Designing a minibinder for a Eubacteriales response regulator

The target is a response regulator transcription factor from Eubacteriales, possibly a single domain of it: MVKILVVEDEYDIRELLQNYLENEGYQVVAASDGEQAIEVFRSSHVDLILLDILLPRLNGYEVCRAIREESDIPIIMLTALDSEEDQLKGFDLRIDDYIPKPFSMPVLLV

The starting minibinder: GEEEAEIAEEYFSEFMSILDNADDESIDEAFEYVEDVLEHVEGVEDFKFDVRLALSIYKILAGRNPDSKRKVKNLEKVLEKLEEYLENQ

Predicted complex (target, then binder):
């Protein structure tokens, strides 16, 4: 069974991602900040990491850099923007994909 | 809110089940299901995100499942249809 580490600081988004991936047949472990992400990664065998760039204090690129010192497992980054600057920051980190996060909650209320 | 997100995820789960059993005719059925979902779900961008995420995971894990190439092709078609739908809104 594929195990995915979901790293997202916003509770509602983290819960949605966990429910989505569990419904797809994946095992999920979650982290709410960058330090917890590294701790979970080291204490659990994970096959793929879904990692938000916009984390407080220790951002997603810093988390990715730490993980890459130990592992080449796949990392998918969640980004708020299609930003050339964000992609350049991840240049040497062997990031497997970038996916824009939805901002549909405010739109749905309109 | 939370109920609408749960409903959207339920529709997506059924869609993925259709793709798991897909053959050439099942692609047309999956597309018809997407159109039905879009009539009942306000979160088209959330559904698109779910498709995009599934596509990425299947591409990255392709070597673990020989059916991944077929699922990737199917999801790319669905994503294209969703983008066309959004342009016509």
């Amino acid at each position: 069974m594929v195990k995915i580490l979901v790293v997202e600081d916003e509770y509602d988004i983290r819960e949605l991602l966990q429910n989505y991936l569990e419904n797809e047949g994946y095992q999920v472990v979650a982290a709410s900040d960058g330090e917890q992400a590294i701790e979970v990664f080291r204490s659990s065998h994970v096959d793929l990491i879904l990692l938000d760039i916009l984390l407080p204090r220790l951002n997603g690129y810093e988390v990715c850099r730490a993980i890459r010192e130990e592992s080449d497992i796949p990392i998918i980054m969640l980004t708020a923007l299609d930003s050339e600057e964000d992609q350049l920051k991840g240049f040497d980190l062997r990031i497997d994909d970038y996916i824009p996060k939805p901002f549909s909650m405010p739109v749905l209320l309109v | 809110g939370e109920e609408e997100a749960e409903i959207a995820e339920e529709y997506f789960s059924e869609f993925m089940s259709i793709l798991d059993n897909a053959d050439d005719e099942s692609i047309d059925e999956a597309f018809e299901y997407v159109e039905d979902v879009l009539e009942h779900v306000e979160g088209v961008e959330d559904f698109k995100f779910d498709v995009r995420l599934a596509l990425s995971i299947y591409k990255i894990l392709a070597g673990r499942n020989p059916d991944s190439k077929r699922k990737v092709k199917n999801l790319e078609k669905v994503l294209e249809k969703l983008e066309e739908y959004l342009e016509n809104q």

Every structure and every change in binding described here is a computational prediction, and none has been checked by experiment.

What happens when the binder takes Gly43→Ser in a loop and Asp50→Glu in helix 3? The pair is predicted to be harmless, with no gain either, and the starting design remains the current lead. Ser43 adds a hydrogen bond to the target's Ser104. The longer Glu50 still rests against the target's Tyr20 but gives up the backbone hydrogen bond that Asp50 made there. These changes may offset each other, or neither may matter much.

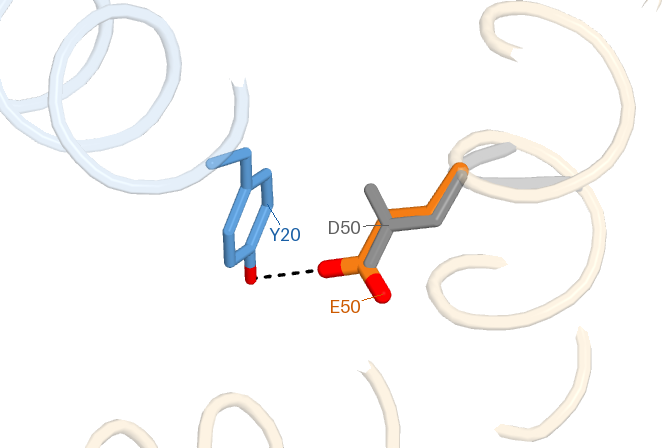
Asp50→Glu beside the target's Tyr20, with the old side chain in gray, the new one in orange and target residues in blue. In every panel, a dashed line is a polar contact in that particular model; a bond that most other predictions lack is treated as absent in the text.

How does the binder fare with Glu9→Asp in helix 1 and Ser56→Asp in helix 3? This variant ranks lower and is set aside. Ser56 was hydrogen-bonded to the target's Asp97, and Asp56 puts a negative charge beside that carboxylate. Position 9 makes only marginal contact before and after. Repulsion is the likelier cause, though the mutations are not tested separately.

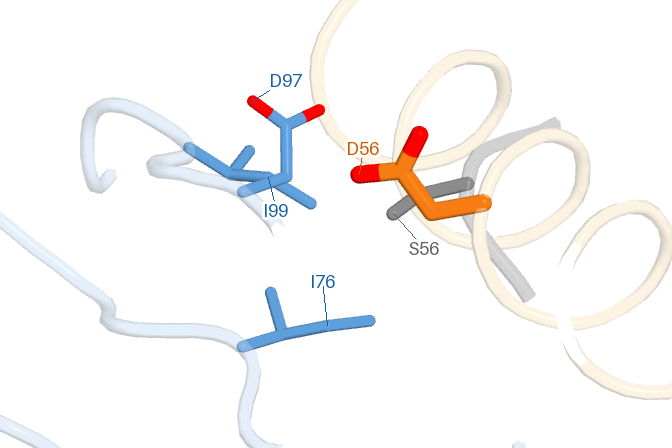
Ser56→Asp with the target's Ile76, Asp97 and Ile99.

What does Phe12→Tyr do in helix 1? The calculation sees no real difference, so the current lead stands. The ring still lies against the target's Tyr20, and the added hydroxyl forms a hydrogen bond with it. A hydroxyl can also bond to water, which may be why the new interaction earns nothing.

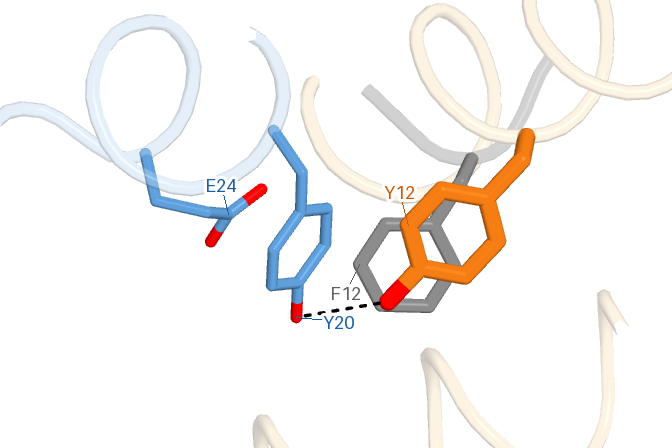
Phe12→Tyr near the target's Tyr20 and Glu24.

What about Leu53→Lys, in the middle of helix 3? The predicted loss is large, and the mutation is dropped. Leu53 nestles among the target's Tyr20, Leu50 and Ile99. With lysine, the calculation cannot settle on a reliable binding arrangement, so there are no new contacts to read. Burying a charge among those largely nonpolar side chains would presumably be costly.

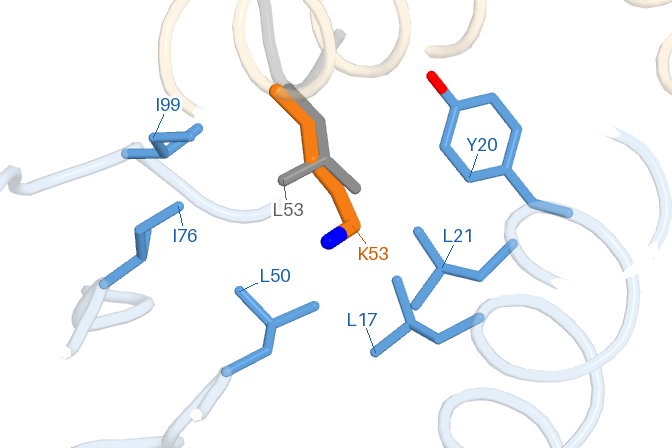
Leu53→Lys, with the variant laid onto the earlier design's pose, among the target's Leu17, Tyr20, Leu21, Leu50, Ile76 and Ile99.

How do Phe49→Met in helix 3 and Arg64→Tyr in the following loop work together? They are predicted to be harmful and are not kept. Phe49 reached the target's Leu17, Leu78, Ile99, Lys101 and Pro102, whereas Met49 settles against Pro100. Tyr64 trades a salt bridge with the target's Asp47 for contact with Val2. The binder also shifts, pulling its Asp50 off the target's Tyr20 and bringing its Asp20 near the like-charged Glu24 of the target. Losing the broad aromatic ring is a plausible cause, but the other mutation may share the blame.

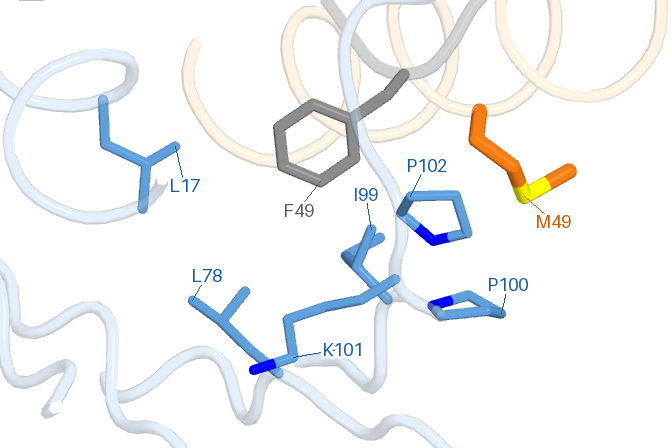
Phe49→Met with the target's Leu17, Leu78, Ile99, Pro100, Lys101 and Pro102.

Suppose the binder carries Phe12→Met together with Glu29→Lys in helix 2? Its rank is essentially unchanged, and the current lead stays. Methionine keeps the contact with the target's Tyr20, suggesting that a flexible nonpolar chain can stand in for the ring here. Position 29 has no lasting contact with the target in either form. The binder's Asp46 loses its hydrogen bond to the target's Ser104, at no evident net cost.

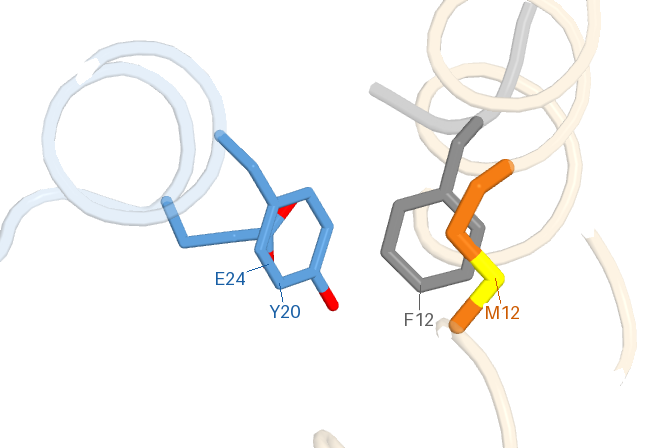
Phe12→Met near the target's Tyr20 and Glu24.

What is the effect of Leu53→Trp? It is strongly disfavored by the calculation and is discarded. Once again, no dependable model of the complex emerges. Tryptophan is hydrophobic but much bulkier than leucine, and the space between the target's Tyr20, Leu50 and Ile99 is probably too tight for it.

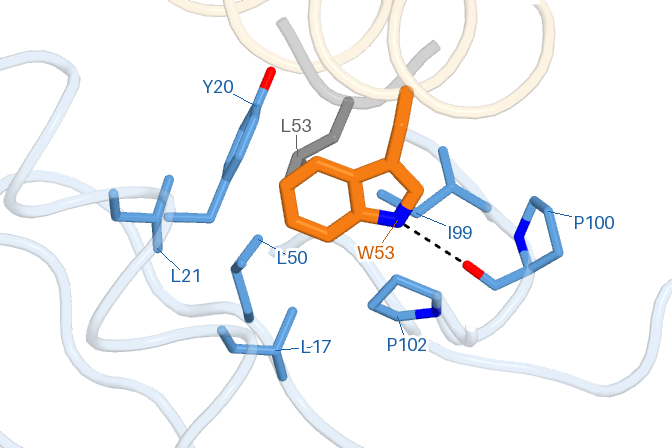
Leu53→Trp among the target's Leu17, Tyr20, Leu21, Leu50, Ile99, Pro100 and Pro102.

What comes of Ala5→Arg in helix 1 with Glu45→Pro near the start of helix 3? The result is a predicted loss, and neither is retained. Arg5 only grazes the target's Asn23, while Pro45 loses the faint contacts that glutamate had with the target's Pro102 and Ser104. The binder moves, and its Phe12 leaves the target's Tyr20. Proline's constrained backbone could alter how helix 3 begins, but either mutation might drive the shift.

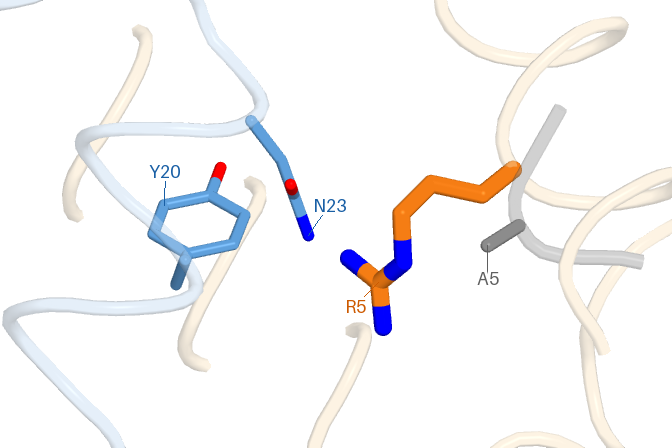
Ala5→Arg, with the old binder laid onto the new pose, near the target's Tyr20 and Asn23.

And Met16→Phe in helix 1, combined with Ile60→Val in helix 3? This variant ranks about level with the current lead and does not replace it. Phe16 merely brushes the target's Tyr20 and Glu24. Ile60 touched the target's Leu48, Pro74, Ile76 and Asp96, and the smaller valine keeps only Pro74. The binder's Ile57 takes up the contact with Leu48, which may compensate, although its Phe12 and Asp46 lose their holds on the target's Tyr20 and Ser104.

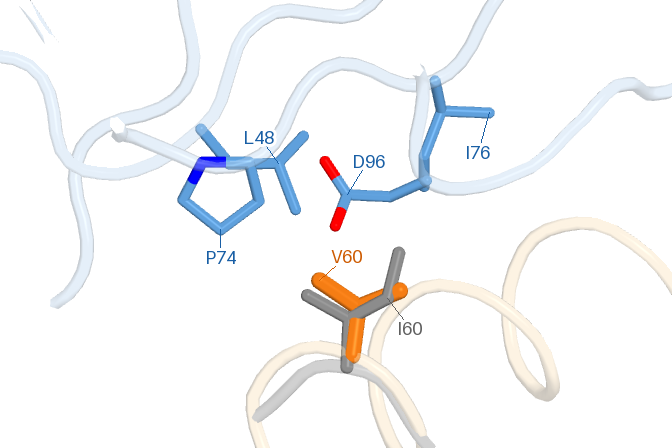
Ile60→Val with the target's Leu48, Pro74, Ile76 and Asp96.

Does Ala5→Leu change anything? It is predicted to be harmless but no help, and is not adopted. Neither side chain engages the target consistently, so the extra nonpolar surface apparently has nothing to cover.

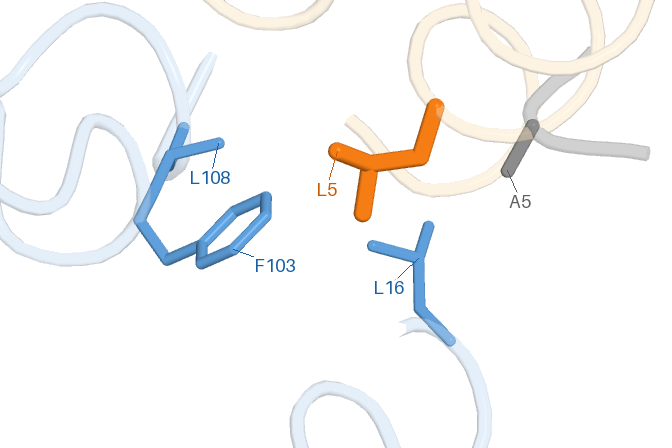
Ala5→Leu with the target's Leu16, Phe103 and Leu108.

What about Glu9→Leu, one turn farther along helix 1? This is a predicted gain, and the variant becomes the current lead. Glutamate only skimmed the target's Leu16 and Tyr20, while leucine sits firmly against the Tyr20 ring. That surface probably suits a nonpolar side chain better than a carboxylate, whether glutamate's or the earlier aspartate's. The binder's Glu2 also comes up against the target's Asp12, a meeting of like charges that does not prevent the gain.

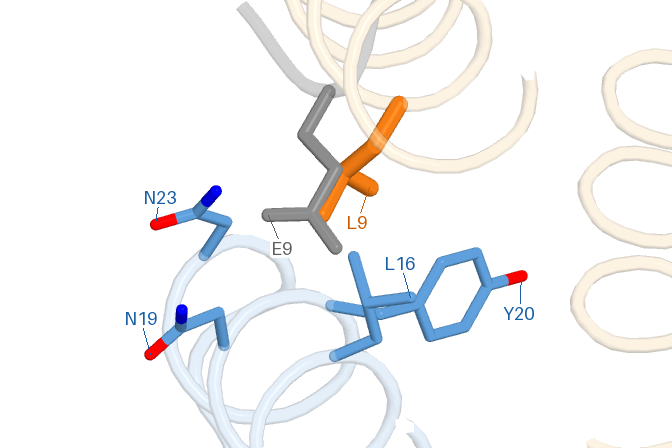
Glu9→Leu with the target's Leu16, Asn19, Tyr20 and Asn23.

With Leu9 in place, how does Leu53→Ile fare? It ranks far lower, and Leu53 stays. Isoleucine keeps the target's Ile99 but loses its Tyr20 and Leu50. Nearby, the binder's Phe49 slips away from the target's Leu17 and Met105 toward Pro100. Isoleucine matches leucine in size but branches closer to the backbone. Taken with lysine and tryptophan, this suggests that the site selects for shape as well as nonpolar character.

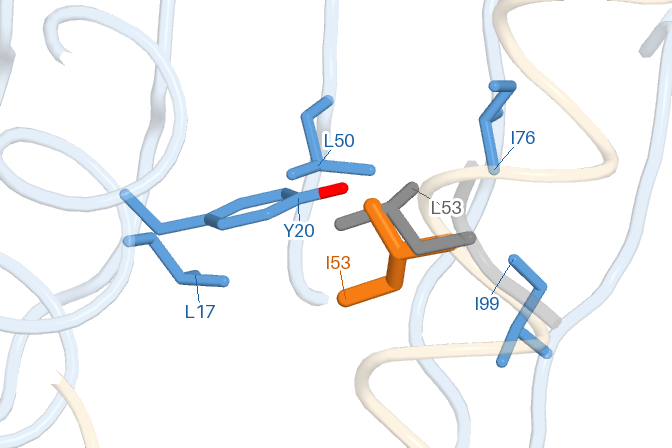
Leu53→Ile among the target's Leu17, Tyr20, Leu50, Ile76 and Ile99.

What happens when Ala5→Arg is paired with Glu45→Tyr? The pair is predicted to be very harmful and is rejected. Arg5 forms a salt bridge with the target's Asp12, and Tyr45 makes only glancing contact with the target's Ser104. Meanwhile the binder's Glu2 leaves Asp12, and its Phe49 loses the target's Met105. A new salt bridge does not guarantee a better design overall.

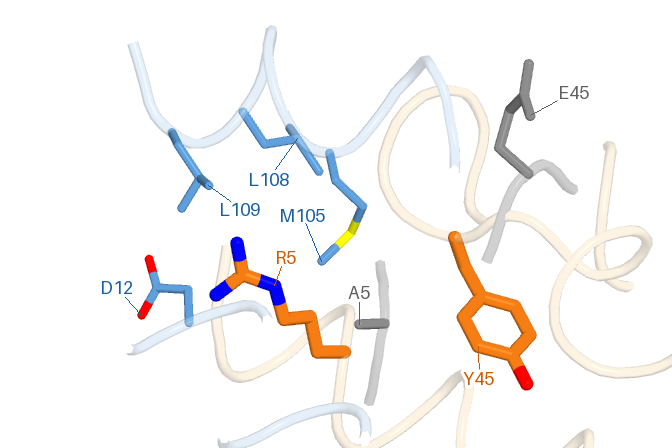
Ala5→Arg and Glu45→Tyr, with the old binder laid onto the new pose, shown with the target's Asp12, Met105, Leu108 and Leu109.

And Glu45→Tyr on its own? It too brings a large predicted loss and is dropped, so tyrosine needs no help from Arg5 to do damage. Glu45 lay only lightly against the target's Pro102, and Tyr45 finds no regular partner. However, the binder's Asp46 and Phe49 lose the target's Ser104 and Met105, and its Glu2 again leaves the target's Asp12. As with proline, replacing glutamate may change how the binder seats itself, though the direct contacts do not explain so large an effect.

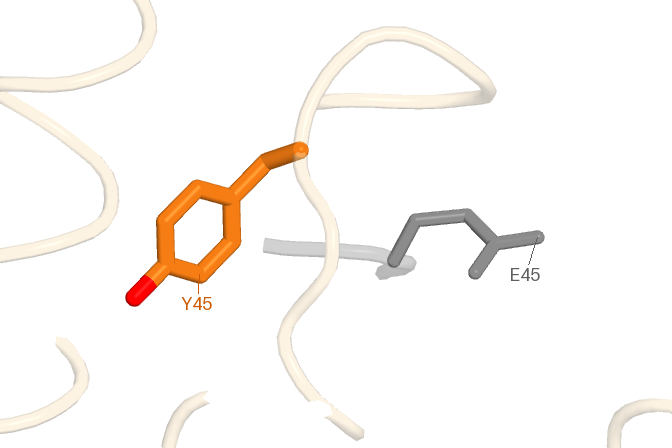
Glu45→Tyr, with the old binder laid onto the new pose and no target residue close enough to draw.

How about Ala22→Gly in a loop and Asn88→Ser in helix 4? The calculation disfavors them, and the current lead is unchanged. Neither position holds on to the target before or after. Elsewhere, the binder's Ser56 sits more snugly against the target's Asp97, and its Glu2 parts from the target's Asp12. Glycine might loosen the loop, but the contacts offer no clear explanation.

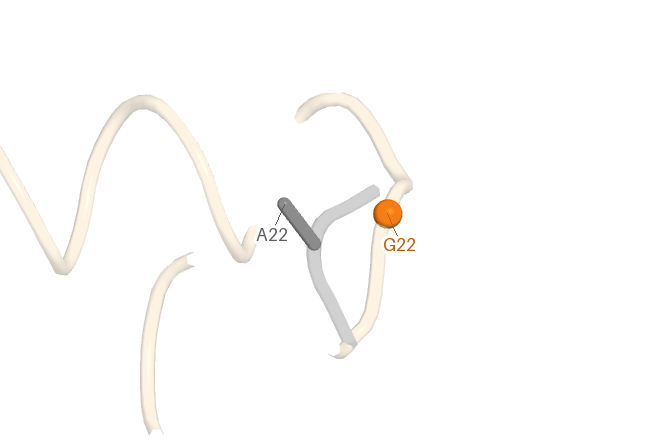
Ala22→Gly, with the old binder laid onto the new pose and no target residue within drawing range.

What follows from Arg52→Gln and Ala62→Gly, both in helix 3? Together they are predicted to be helpful, and both join Leu9 in the current lead. Arg52 had a salt bridge with the target's Asp97 and leaned on Ile99, while Gln52 just skirts Ile99 and Pro100. Position 62 stays clear of the target, and the binder's Arg64 loses its salt bridge with the target's Asp47. Lost contacts do not explain a gain, and neither mutation can be credited alone, but these salt bridges appear dispensable.

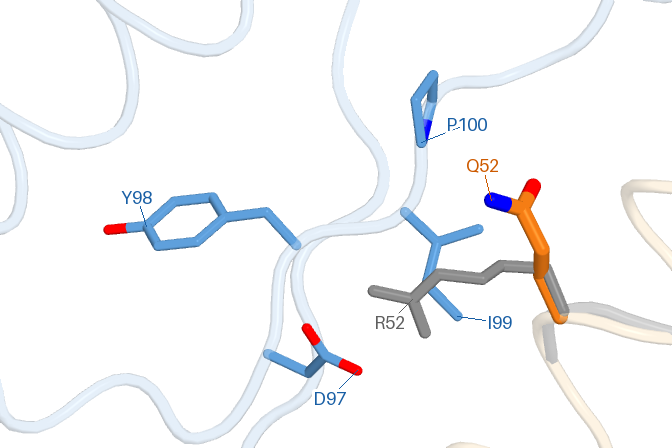
Arg52→Gln with the target's Asp97, Tyr98, Ile99 and Pro100.

Does Ser68→Ala in helix 4 matter? The prediction is neutral, and serine stays. Neither residue has a settled contact with the target. A hydrogen bond between the binder's Tyr58 and the target's Glu24 disappears, which suggests that it contributes little.

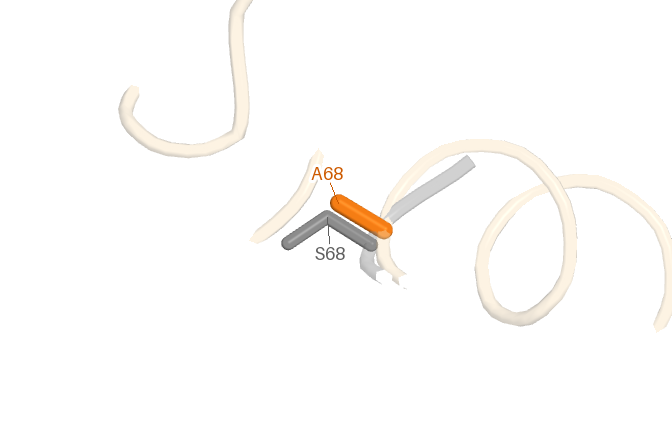
Ser68→Ala, with no target residue near enough to be shown.

What of Glu6→Arg in helix 1 with Asp50→Leu in helix 3? The variant ranks lower and is not carried forward. Arg6 loses glutamate's slight contact with the target's Leu16. The new leucine still lies against the target's Tyr20, but without the backbone hydrogen bond. Glu50 also lacked that bond in a variant that held its rank, so the bond alone is an unlikely explanation. Losing the acidic group at position 50 or reversing the charge at position 6 could be responsible.

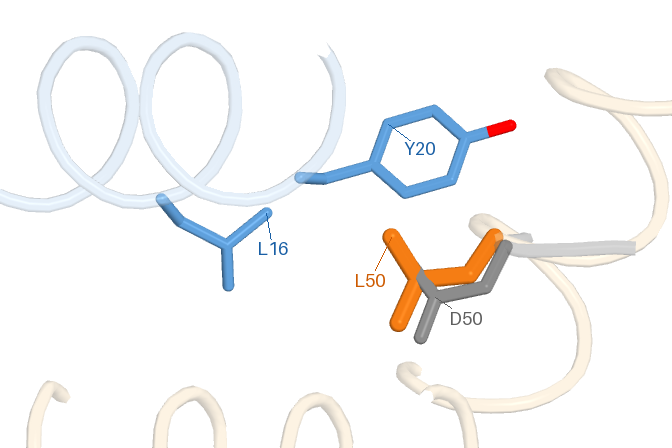
Asp50→Leu near the target's Leu16 and Tyr20.

How does Ala5→Arg combine with Phe12→Met? The predicted loss is large, and the current lead is kept. Arg5 presses against the target's Leu16, and Met12 stays on the target's Tyr20. In helix 3, the binder's Asp46, Phe49 and Ala54 lose their interactions with the target's Pro102, Met105 and Tyr20, respectively. Met12 was tolerated in an earlier background, so suspicion falls on the long, charged arginine, although it is never tested alone.

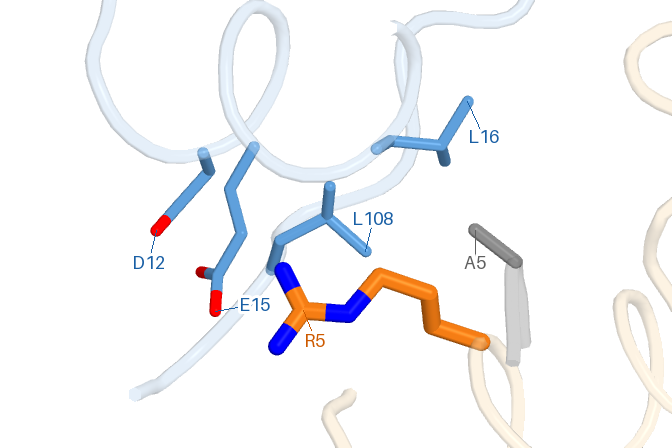
Ala5→Arg, with the old binder laid onto the new pose, near the target's Asp12, Glu15, Leu16 and Leu108.

The best design overall carries Glu9→Leu, Arg52→Gln and Ala62→Gly. It ranks far above the starting design, and its interface is predicted with confidence.

Its sequence: GEEEAEIALEYFSEFMSILDNADDESIDEAFEYVEDVLEHVEGVEDFKFDVQLALSIYKILGGRNPDSKRKVKNLEKVLEKLEEYLENQ

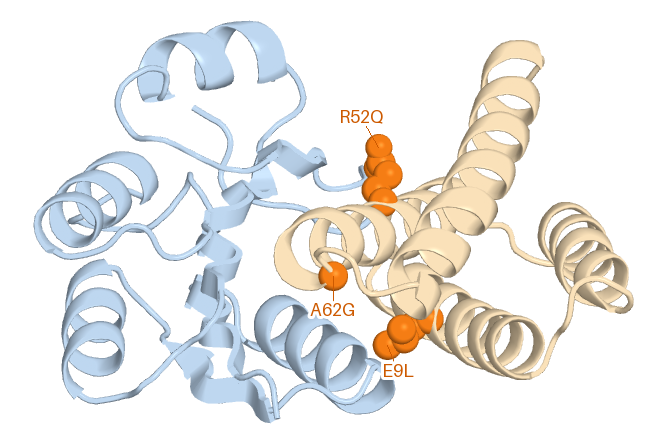
The final complex, with the target in pale blue, the binder in pale orange and the side chains that differ from the start as orange spheres.

So what does this target want from a binder? The predictions favor a nonpolar core presented by helix 3. Leucine at position 53 fits among the target's Tyr20, Leu50 and Ile99, and charged, bulkier or differently branched replacements are all strongly disfavored. Phe49 spreads across the target's Leu17, Leu78, Ile99, Pro102 and Met105 and appears worth keeping. The binder's Ile57, Ile60 and Leu61 extend the nonpolar face, with some room for valine at position 60.

From helix 1, the predictions favor covering the target's Tyr20 with leucine at position 9 and a sizable, largely nonpolar residue at position 12, where phenylalanine, tyrosine and, in one background, methionine all serve. Around the core, they support a small hydrogen-bonding serine at position 56, facing the target's Asp97, and an acidic residue at position 50. They also favor keeping Glu45, despite its slight contact, and Gln52 with Gly62 as a pair.

The calculation argues against tyrosine at position 45 and, less certainly because they came with other mutations, against proline there, aspartate at position 56 and arginine at position 5. Added hydrogen bonds and salt bridges at the rim bring no predicted gain in these variants, and the clearest benefit comes from fitting nonpolar side chains to the surface around the target's Tyr20.